The target is the ribosome-associated translation inhibitor RaiA from Candidatus Woesearchaeota archaeon, possibly a single domain of it.

Target sequence: MAKEIPDQEIIQFIGLKELEPMEQETVQRLTTENYTKIKRDLKNITSLKVHVKTYKKEGEQKKFSLHVQAIYPGGTIESNRSHDFELPRAIHKAFNDIKEQIHHKLHTDTNREKAYE
Starting binder, a 64-residue minibinder and the first parent: QSEKEKRRSLIYRFLQKLISRGDFEKYLEVLKKLKGEDIELADLGSAMLERVINNGIYFIFVDN

Computed backbone of the complex, before any changes:
């Protein structure tokens, strides 16, 4: 299997070492599912960066914070305010934030082009 | 418990290094051994590989 594929899209995970394998699988799975949906709306996306920050203080429930960047030739769309005590909810919040920003950008660009209908 | 968790984490990080480099041949070798030792970890490794291949994406793990 080739290590270098010309059109290979990249998902970069940062900070997963503090998660258990099952938690890392959850991040991988939900990120991949959301990336597929994001690509449908942002067709020129080239990569996605997902940074999971884990906060655990003595006597407290572990908390997760997500920083997500969707990278495309026109720039970067970023979500950096999503957190939750439940990892799946933190991930969903981050990707919903990304999707809302993409939809706003598309409406602005669509007004210029009028390509639909 | 701690020793077992450390071993599982080390093996999983090794799989992540292999998949980041695209060394799928070695990846499959490790999965084969895991099926006889730790089927749950083998299932996680299989899922990670399937996501990379089926979606045509490349996973890069930083600081692992």
């Amino acid at each position: 299997m080739a290590k270098e594929i010309p059109d290979q899209e990249i998902i970069q995970f940062i900070g997963l070492k503090e998660l258990e394998p099952m938690e890392q699988e959850t991040v991988q799975r939900l990120t991949t599912e959301n990336y597929t949906k994001i690509k449908r709306d942002l067709k020129n996306i080239t990569s996605l960066k997902v940074h999971v920050k884990t906060y655990k203080k003595e006597g407290e429930q572990k908390k997760f914070s997500l920083h997500v960047q969707a990278i495309y030739p026109g720039g970067t769309i970023e979500s950096n305010r999503s957190h939750d005590f439940e990892l799946p909810r933190a991930i969903h919040k981050a990707f919903n934030d990304i999707k809302e920003q993409i939809h706003h950008k598309l409406h602005t660009d669509t007004n210029r082009e009028k390509a639909y209908e | 418990q701690s020793e077992k968790e450390k071993r599982r984490s080390l093996i999983y990080r090794f799989l992540q290094k292999l998949i980041s480099r695209g060394d799928f041949e070695k990846y499959l070798e490790v999965l084969k051994k895991l099926k006889g030792e730790d089927i749950e970890l083998a299932d996680l490794g299989s899922a990670m590989l399937e996501r990379v291949i089926n979606n045509g994406i490349y996973f890069i793990f930083v600081d692992n």

Nothing here was tested at the bench: the structures are computed, and every effect on binding is a model's prediction.

## Variant 1: Y12T, V62K, D63Y

Three substitutions were made in the binder. Y12, on helix 1, lay against target P21 and Q24 and hydrogen-bonded to target Q28. V62, on the binder's strand, covered target Q12 and I14 while its backbone paired with target F13. D63, in the loop after the strand, only grazed target I14 and K17. Consider Y12T together with V62K and D63Y, a set predicted to worsen binding greatly; the parent stayed as it was. T12 kept only faint contact with P21 and Q24 and lost the hydrogen bond. K62 kept its backbone pairing and I14 but left Q12, and Y63 merely grazed K17. The likeliest reason is that threonine was too small to replace the tyrosine, though the three changes were not separated.

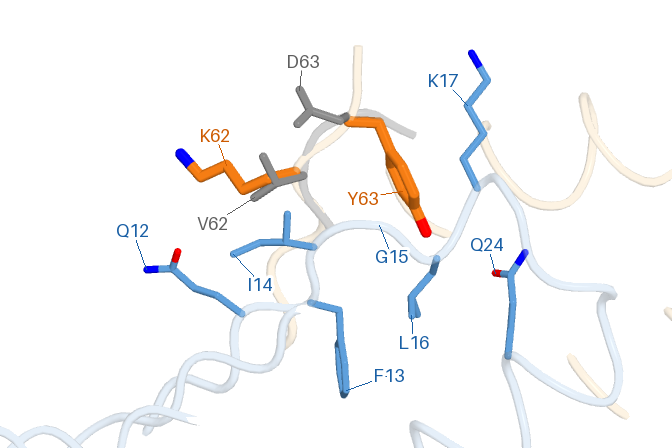
Close-up of V62K and D63Y, with the old side chains in gray, the new ones in orange and target residues, including Q12, I14 and K17, in blue. Each close-up shows one of several predicted models, with close polar atoms joined by dashes; only those that persist from model to model count as bonds in the text.

## Variant 2: Q16K, F61Y

In the parent, Q16 on helix 1 hydrogen-bonded to target Q24, and F61 on the strand sat against target F13, L16 and Q28. Annotation for Q16K with F61Y: strongly affinity-reducing, as predicted against the parent, which was kept. Yet K16 still hydrogen-bonded to Q24, and Y61 held all three of its neighbors and added a hydrogen bond to Q28. The contacts do not explain the loss. An extra hydrogen bond in the model was evidently no guarantee of a better prediction.

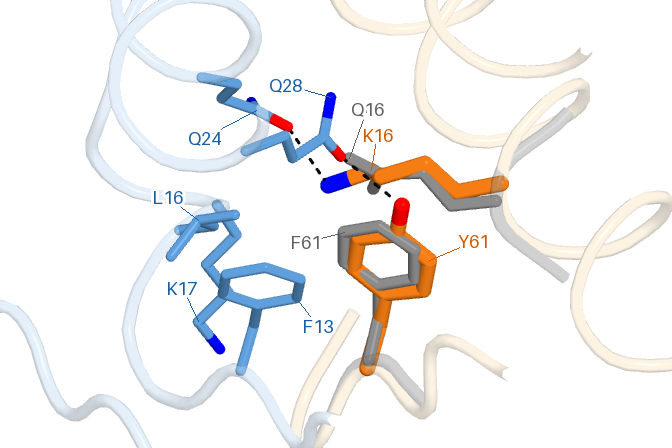
Close-up of F61Y and Q16K, with target residues F13, L16, Q24 and Q28 among those drawn.

## Variant 3: Y12V, F24H, M48L

Y12 was changed again, from the same contacts with target P21, Q24 and Q28. F24, on helix 2, had no steady contact with the target, and M48, on helix 3, rested on target Q28. According to the structural model, this combination decreased predicted binding by a large margin, and the parent was retained. V12 touched only P21, H24 still had no target contact, and L48 stayed on Q28. Valine is smaller than tyrosine and cannot make its side-chain hydrogen bond, which probably hurt. Any effect of F24H would have to be indirect, and the contacts show none.

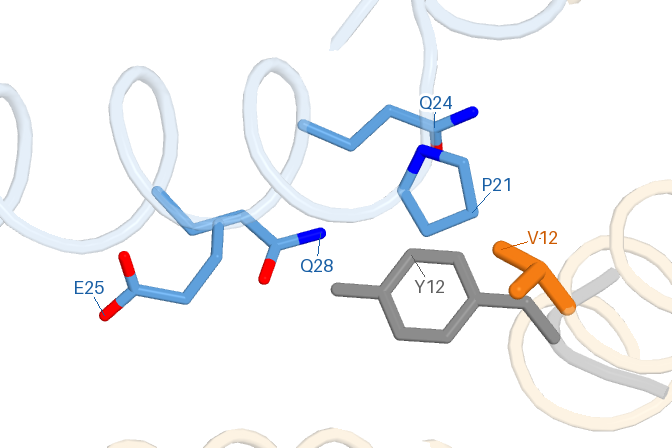
Close-up of Y12V, with target residues P21, Q24, E25 and Q28.

## Variant 4: I57R, I60M

I57, in the loop leading into the strand, covered target I11 and Y35, and its backbone hydrogen-bonded to target Q8. I60, within the strand, lay on target I10 and Q12, with its backbone paired to target I11 and F13. Consider I57R made alongside I60M: the pair was predicted to weaken binding severely, so neither was carried forward. R57 still touched I11 and Y35, but the backbone bond to Q8 was gone. M60 kept its pairing and Q12 but lost I10, and the unchanged binder N55 came away from target T32. A charged arginine probably suited the greasy side chain of I11 less well than isoleucine did.

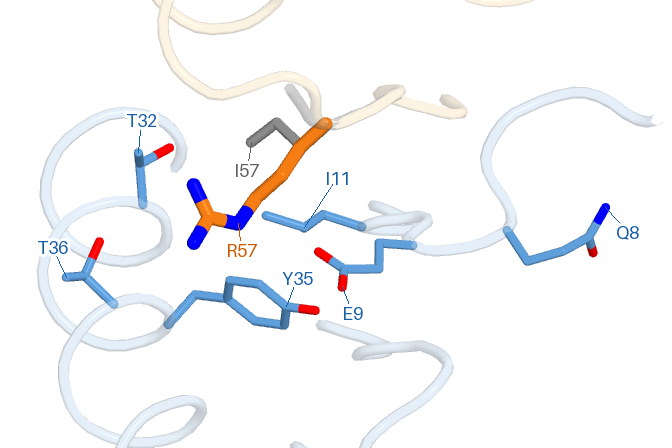
Close-up of I57R, with target residues Q8, I11, T32 and Y35 among those drawn.

## Variant 5: Y58K, N64Q

Y58, at the start of the strand, placed its side chain on target Q8 and I10 while its backbone paired with target E9 and I11. N64, the binder's final residue, had no steady target contact. Annotation for Y58K with N64Q: affinity-enhancing, by prediction. Both substitutions were carried forward into a new parent. K58 kept the backbone pairing but gave up the side-chain contacts. Q64 now lay against target L16 and K17, and its side chain hydrogen-bonded to the backbone of K17. N55 lost T32. The longer side chain at position 64 may have helped by reaching the target, but the trial did not isolate it from Y58K.

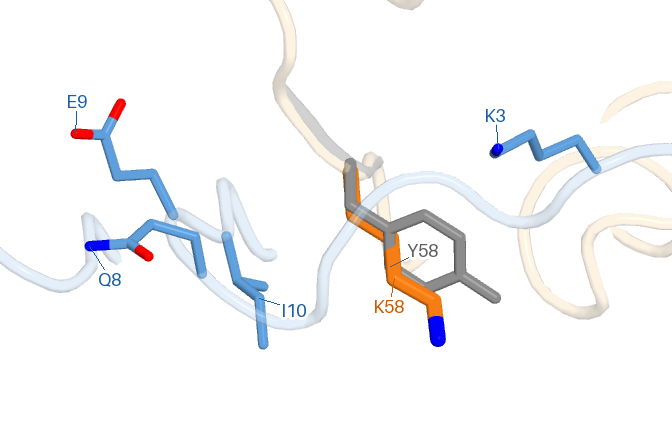
Close-up of Y58K, with target residues K3, Q8, E9 and I10.

## Variant 6: M48Q, F59M

In the new parent, M48 still rested on target Q28, and F59, mid-strand, filled a space between target I11, F13 and Q28. According to the structural model, M48Q with F59M sharply decreased predicted binding, and the parent did not change. The model could not place this variant with confidence, so there were no new contacts to read. The loss of an aromatic ring at 59 or of a nonpolar side chain at 48 could have contributed; the trial cannot say which.

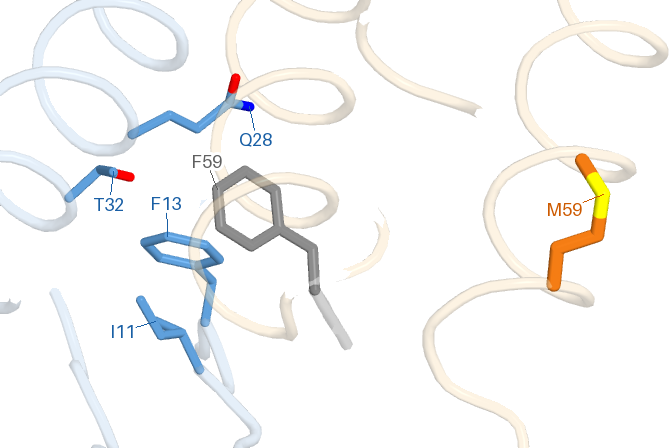
Close-up of F59M, the variant laid onto the earlier design's pose, with target residues I11, F13, Q28 and T32.

## Variant 7: E25K, R51L, K58R

Binder E25, on helix 2, had no steady target contact. R51, on helix 3, formed a salt bridge with target E25 and also lay against target R29, a residue of the same charge. K58 contributed backbone pairing to target E9 and I11. Consider E25K, R51L and K58R together, a set predicted to worsen binding greatly; the parent was kept. L51 moved to target T32 and Y35, while R58 kept the pairing. The whole binder settled differently: R8 took up a salt bridge with target E25, but Y12 and L41 left P21, and Q16 lost its hydrogen bond to Q24. The loss of those helix contacts is a plausible cause, with no single substitution identified.

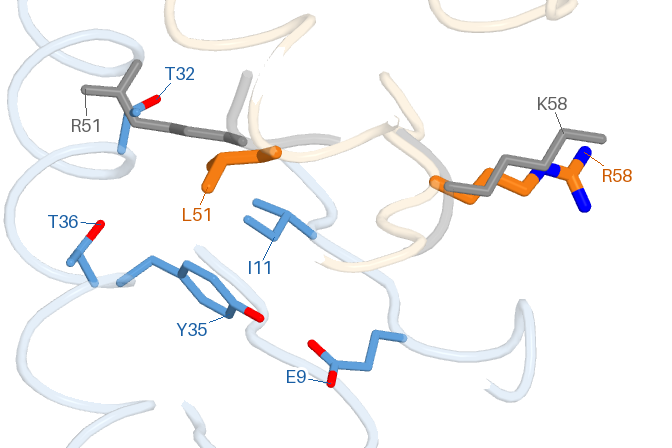
Close-up of R51L and K58R, the old binder laid onto the new pose, with target residues including E9, I11, T32 and Y35.

## Variant 8: R8L, Y12H, K58R

R8, on helix 1, only brushed target P21. Y12 held P21, Q24 and the hydrogen bond to Q28, and K58 again supplied backbone pairing. Annotation for R8L, Y12H and K58R: strongly affinity-reducing, as predicted, so the parent stood. L8 had no steady contact. H12 stayed on P21 and Q24 but lost the bond to Q28, while R58 kept its pairing and gained contact with target Q8. The missing hydrogen bond at position 12 may matter, since it also vanished with threonine and valine there.

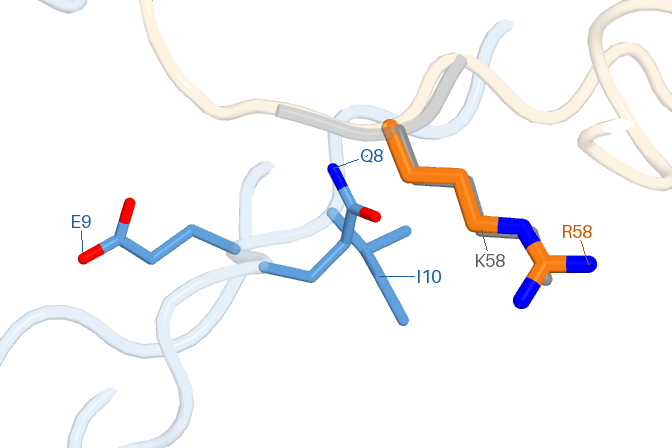
Close-up of K58R, with target residues Q8, E9 and I10.

## Variant 9: S9K, R51L, N54K

S9, on helix 1, only skimmed target E20 and P21. R51 again had its salt bridge with target E25 and its uneasy closeness to R29. N54, on helix 3, had no steady target contact. According to the structural model, the three substitutions together increased predicted binding, and all were carried into a new parent. K9 formed a salt bridge with E20, and L51 lay across target Q28, R29 and T32. K54 still made no steady contact. Q16 gained a hydrogen bond to Q28, N55 returned to T32, and the backbone of V62 reached G15, whereas Q64 lost both its contact and its hydrogen bond with K17. Opposite charges at K9 and E20 offer a plausible reason for part of the gain.

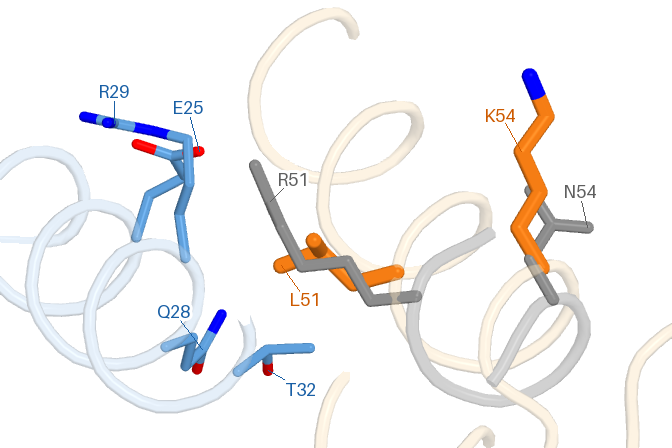
Close-up of R51L and N54K, with target residues E25, Q28, R29 and T32.

## Variant 10: I57V, D63N, Q64M

In this parent, I57 covered target I11 and Y35, D63 lay against target K17, and Q64 touched target I14. Consider I57V with D63N and Q64M: the trio was predicted to weaken binding severely, and the parent remained in place. No trustworthy placement came out of the model, so the fate of these contacts is unknown. Replacing D63 with asparagine did remove a negative charge beside the positive K17, one possible contributor among three.

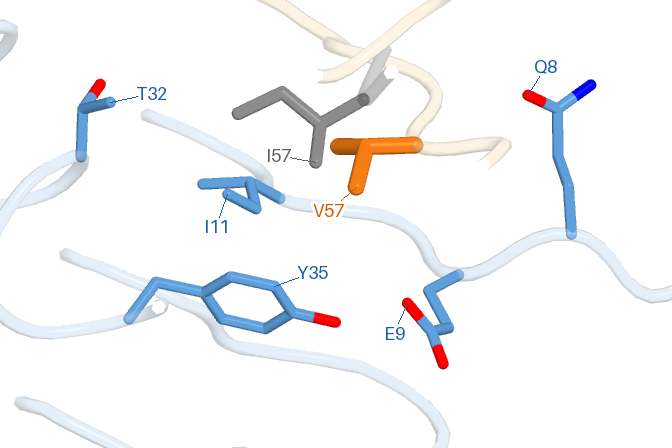
Close-up of I57V, with target residues Q8, I11, T32 and Y35 among those drawn.

## Variant 11: R13A, V52P, K58R

R13, on helix 1, lay along target K17 despite their matching charges. V52, on helix 3, had no steady target contact. K58 now touched target Q8 as well as pairing through its backbone with E9 and I11. Annotation for R13A, V52P and K58R: affinity-reducing by a wide margin, as modelled, with the parent unchanged. A13 lost K17, P52 made no target contact, and R58 kept everything K58 had. The backbone bond from V62 to G15 disappeared. Proline generally disrupts helices, so V52P may have done harm without touching the target.

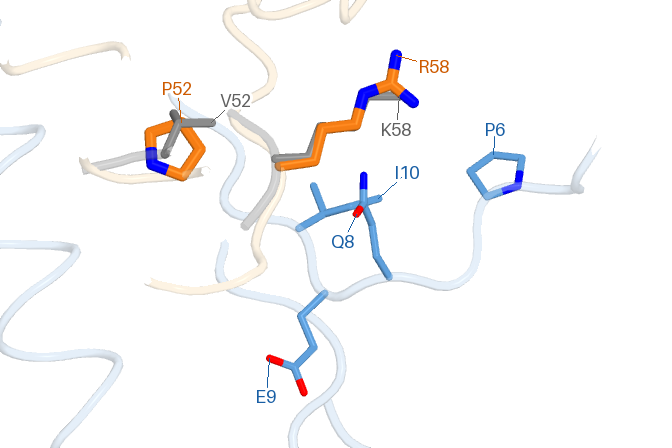
Close-up of K58R and V52P, with target residues P6, Q8, E9 and I10.

## Variant 12: Y12W, K58R, D63G

Y12 held target P21 and Q24 and its hydrogen bond to Q28; K58 held Q8 and the strand pairing; D63 lay against K17. According to the structural model, this set decreased predicted binding strongly, and the parent was kept. W12 retained only a glancing touch on Q28, and G63 only a slight one on K17. R58 matched K58. Q64 regained K17, including a hydrogen bond to its backbone, but V62 lost G15. Tryptophan is aromatic yet bulkier than tyrosine, so ring character alone apparently did not meet the need at position 12.

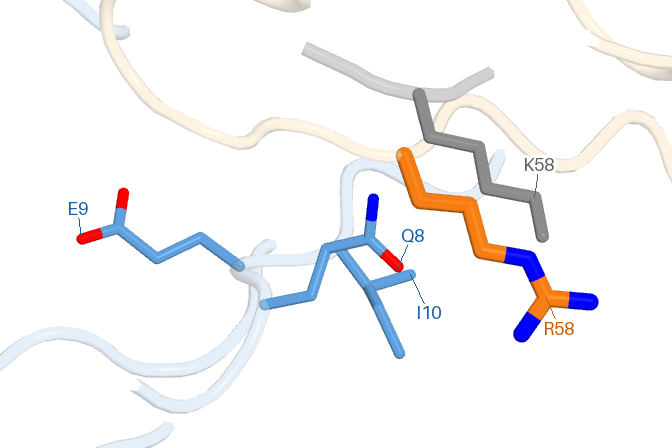
Close-up of K58R, with target residues Q8, E9 and I10.

## Variant 13: E40F, L44Q, Q64N

E40, at the helix 3 end of the interface, scarcely met target M22. L44, on the same helix, covered target P21, M22 and E25, and Q64 touched I14. Consider E40F, L44Q and Q64N as a group, predicted to worsen binding greatly; the parent held. F40 made only slight contact with target E25. Q44 kept E25 and added R29 but left P21 and M22, and N64 scarcely reached I14. Elsewhere, K9 lost its salt bridge with E20, and L51 lost Q28 and R29. A polar glutamine was probably a poor substitute for leucine beside nonpolar P21 and M22.

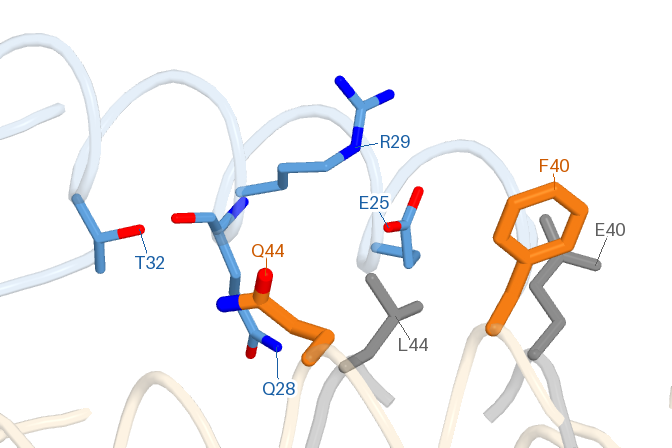
Close-up of L44Q and E40F, the old binder laid onto the new pose, with target residues E25, Q28, R29 and T32.

## Variant 14: K9L, Q16M

K9 held its salt bridge with target E20, and Q16 hydrogen-bonded to both Q24 and Q28. Annotation for K9L with Q16M: strongly affinity-reducing, by prediction, so both were dropped. L9 turned to P21, and M16 just grazed Q28. The binder shifted, giving R8 a salt bridge with target E25 and moving Y12 onto E25 and Q28, but Y12 and L41 lost P21. Both substitutions replaced polar partners with nonpolar side chains, a likely reason for the loss.

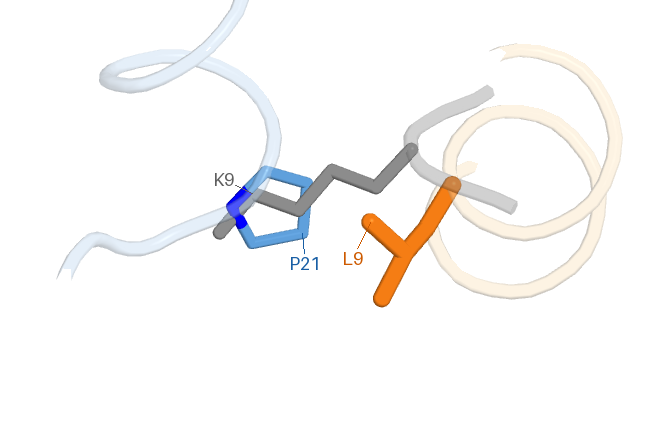
Close-up of K9L, the old binder laid onto the new pose, with target residue P21.

## Variant 15: L51N, K58R, F59T

L51 covered target Q28, R29 and T32; K58 touched Q8 and paired with E9 and I11; F59 sat against I11, F13 and Q28. According to the structural model, L51N, K58R and F59T together decreased predicted binding by a large margin, leaving the parent in place. N51 hydrogen-bonded to Q28 and T32 but lost R29. R58 gained I10, and T59 kept only F13. Y12 and Q16 lost their hydrogen bonds to Q28, and F61 also left that residue. Threonine is much smaller than phenylalanine, which may explain the thinner contact at 59.

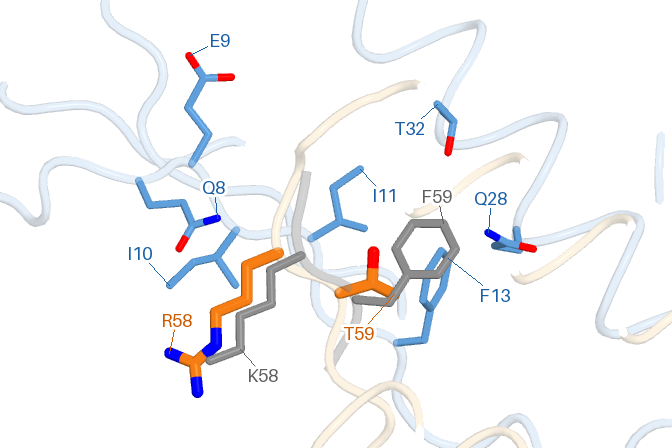
Close-up of K58R and F59T, with target residues including Q8, I10, I11, F13 and Q28.

## Variant 16: E40V, M48N, I57Q

E40 scarcely touched target M22, M48 rested on Q28, and I57 covered I11 and Y35. Consider E40V, M48N and I57Q in one variant, predicted to weaken binding severely; the parent was unchanged. Again the model gave no placement worth reading for contacts. Two nonpolar interface side chains had become polar amides, a plausible but unresolved cause.

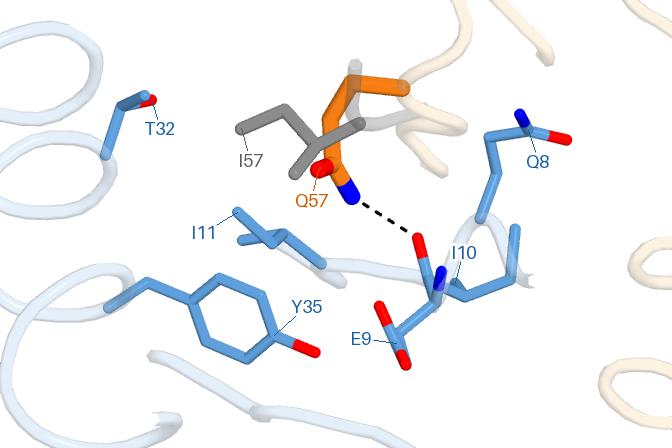
Close-up of I57Q, with target residues Q8, I11, T32 and Y35 among those drawn.

## Variant 17: I57V, I60L

I57 covered target I11 and Y35. I60 lay on I10 and Q12, its backbone paired with I11 and F13. Annotation for I57V with I60L: strongly affinity-reducing, as predicted, and the parent was retained. Both new residues kept every listed contact of the old ones. The differences lay elsewhere: K9 lost E20, and Y12 left P21 while gaining a hydrogen bond to Q24. L44 also gained Q28. Why such mild substitutions would cause those changes is not clear from the contacts.

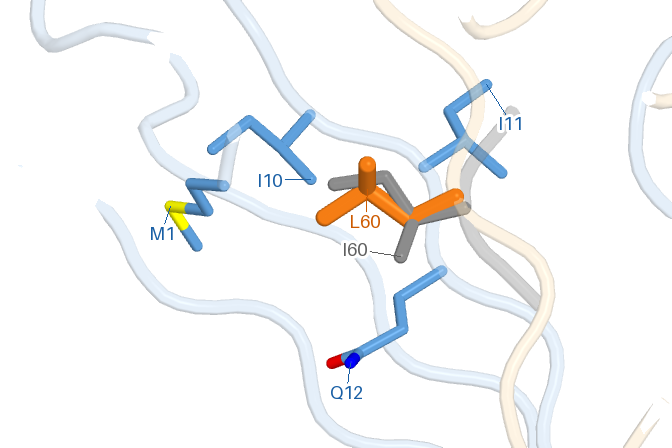
Close-up of I60L, with target residues M1, I10, I11 and Q12.

## Variant 18: K9L, F59Y

K9 held its salt bridge with target E20, and F59 sat against I11, F13 and Q28. According to the structural model, K9L with F59Y strongly decreased predicted binding, and the parent stood. L9 moved to P21 and M22, and Y59 kept I11 and F13 but lost Q28. The binder shifted much as it had with the earlier K9L: R8 bridged target E25, Y12 left P21 for E25 and Q28, and Q16 lost Q24. Losing the charge that paired with E20 is a likely contributor.

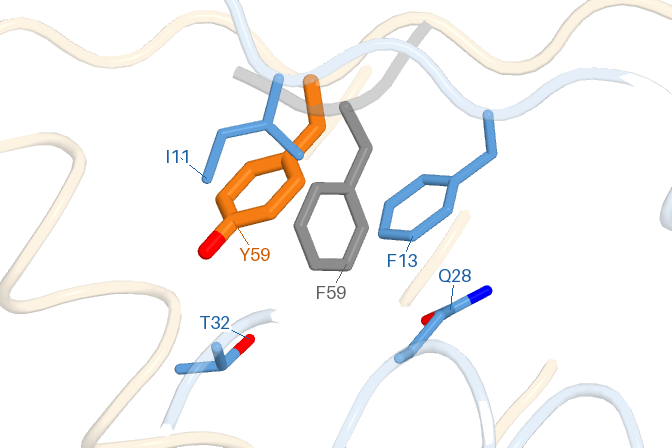
Close-up of F59Y, with target residues I11, F13, Q28 and T32.

## Final design

The best design was the parent from variant 9, carrying S9K, R51L, N54K, Y58K and N64Q. Its predicted binding was far better than that of the starting design.

Final binder sequence: QSEKEKRRKLIYRFLQKLISRGDFEKYLEVLKKLKGEDIELADLGSAMLELVIKNGIKFIFVDQ

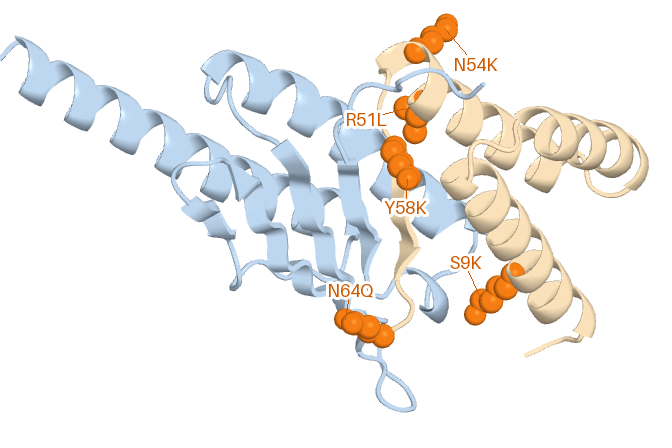
The whole final complex, with the target in pale blue, the binder in pale orange and the side chains that differ from the start as orange spheres.

## What this target wants from a binder

The predictions favor a strand whose backbone pairs with target E9, I11 and F13, backed by helices over P21 to T32. On the strand side, they favor isoleucine at 57 and 60 and phenylalanine at 59 and 61. Even close relatives ranked far lower there, though always with other substitutions. Position 58 mainly supplies backbone pairing. Lysine entered with a gain, while arginine kept that pairing but appeared only in losing sets, so its own effect is unknown.

On helix 1, tyrosine at 12 is favored: threonine, valine, histidine and tryptophan all lost its hydrogen bond to Q28 and ranked far lower in combination. Lysine at 9 suits the negative charge of E20, and both leucine replacements there fell well short. Glutamine at 16 is also favored over the lysine and methionine tried.

On helix 3, nonpolar side chains are favored at 44, 48 and 51. Leucine at 51 did well in one set and poorly in another, so it depends on its surroundings or its partners. At the end of the chain, aspartate at 63 suits K17, and glutamine at 64 is the best residue tried.

The predictions advise against shrinking Y12 or F59, removing the charge at K9, placing polar groups at 44 or 57, and putting proline in helix 3. Because every variant combined substitutions, these are leanings, not isolated effects.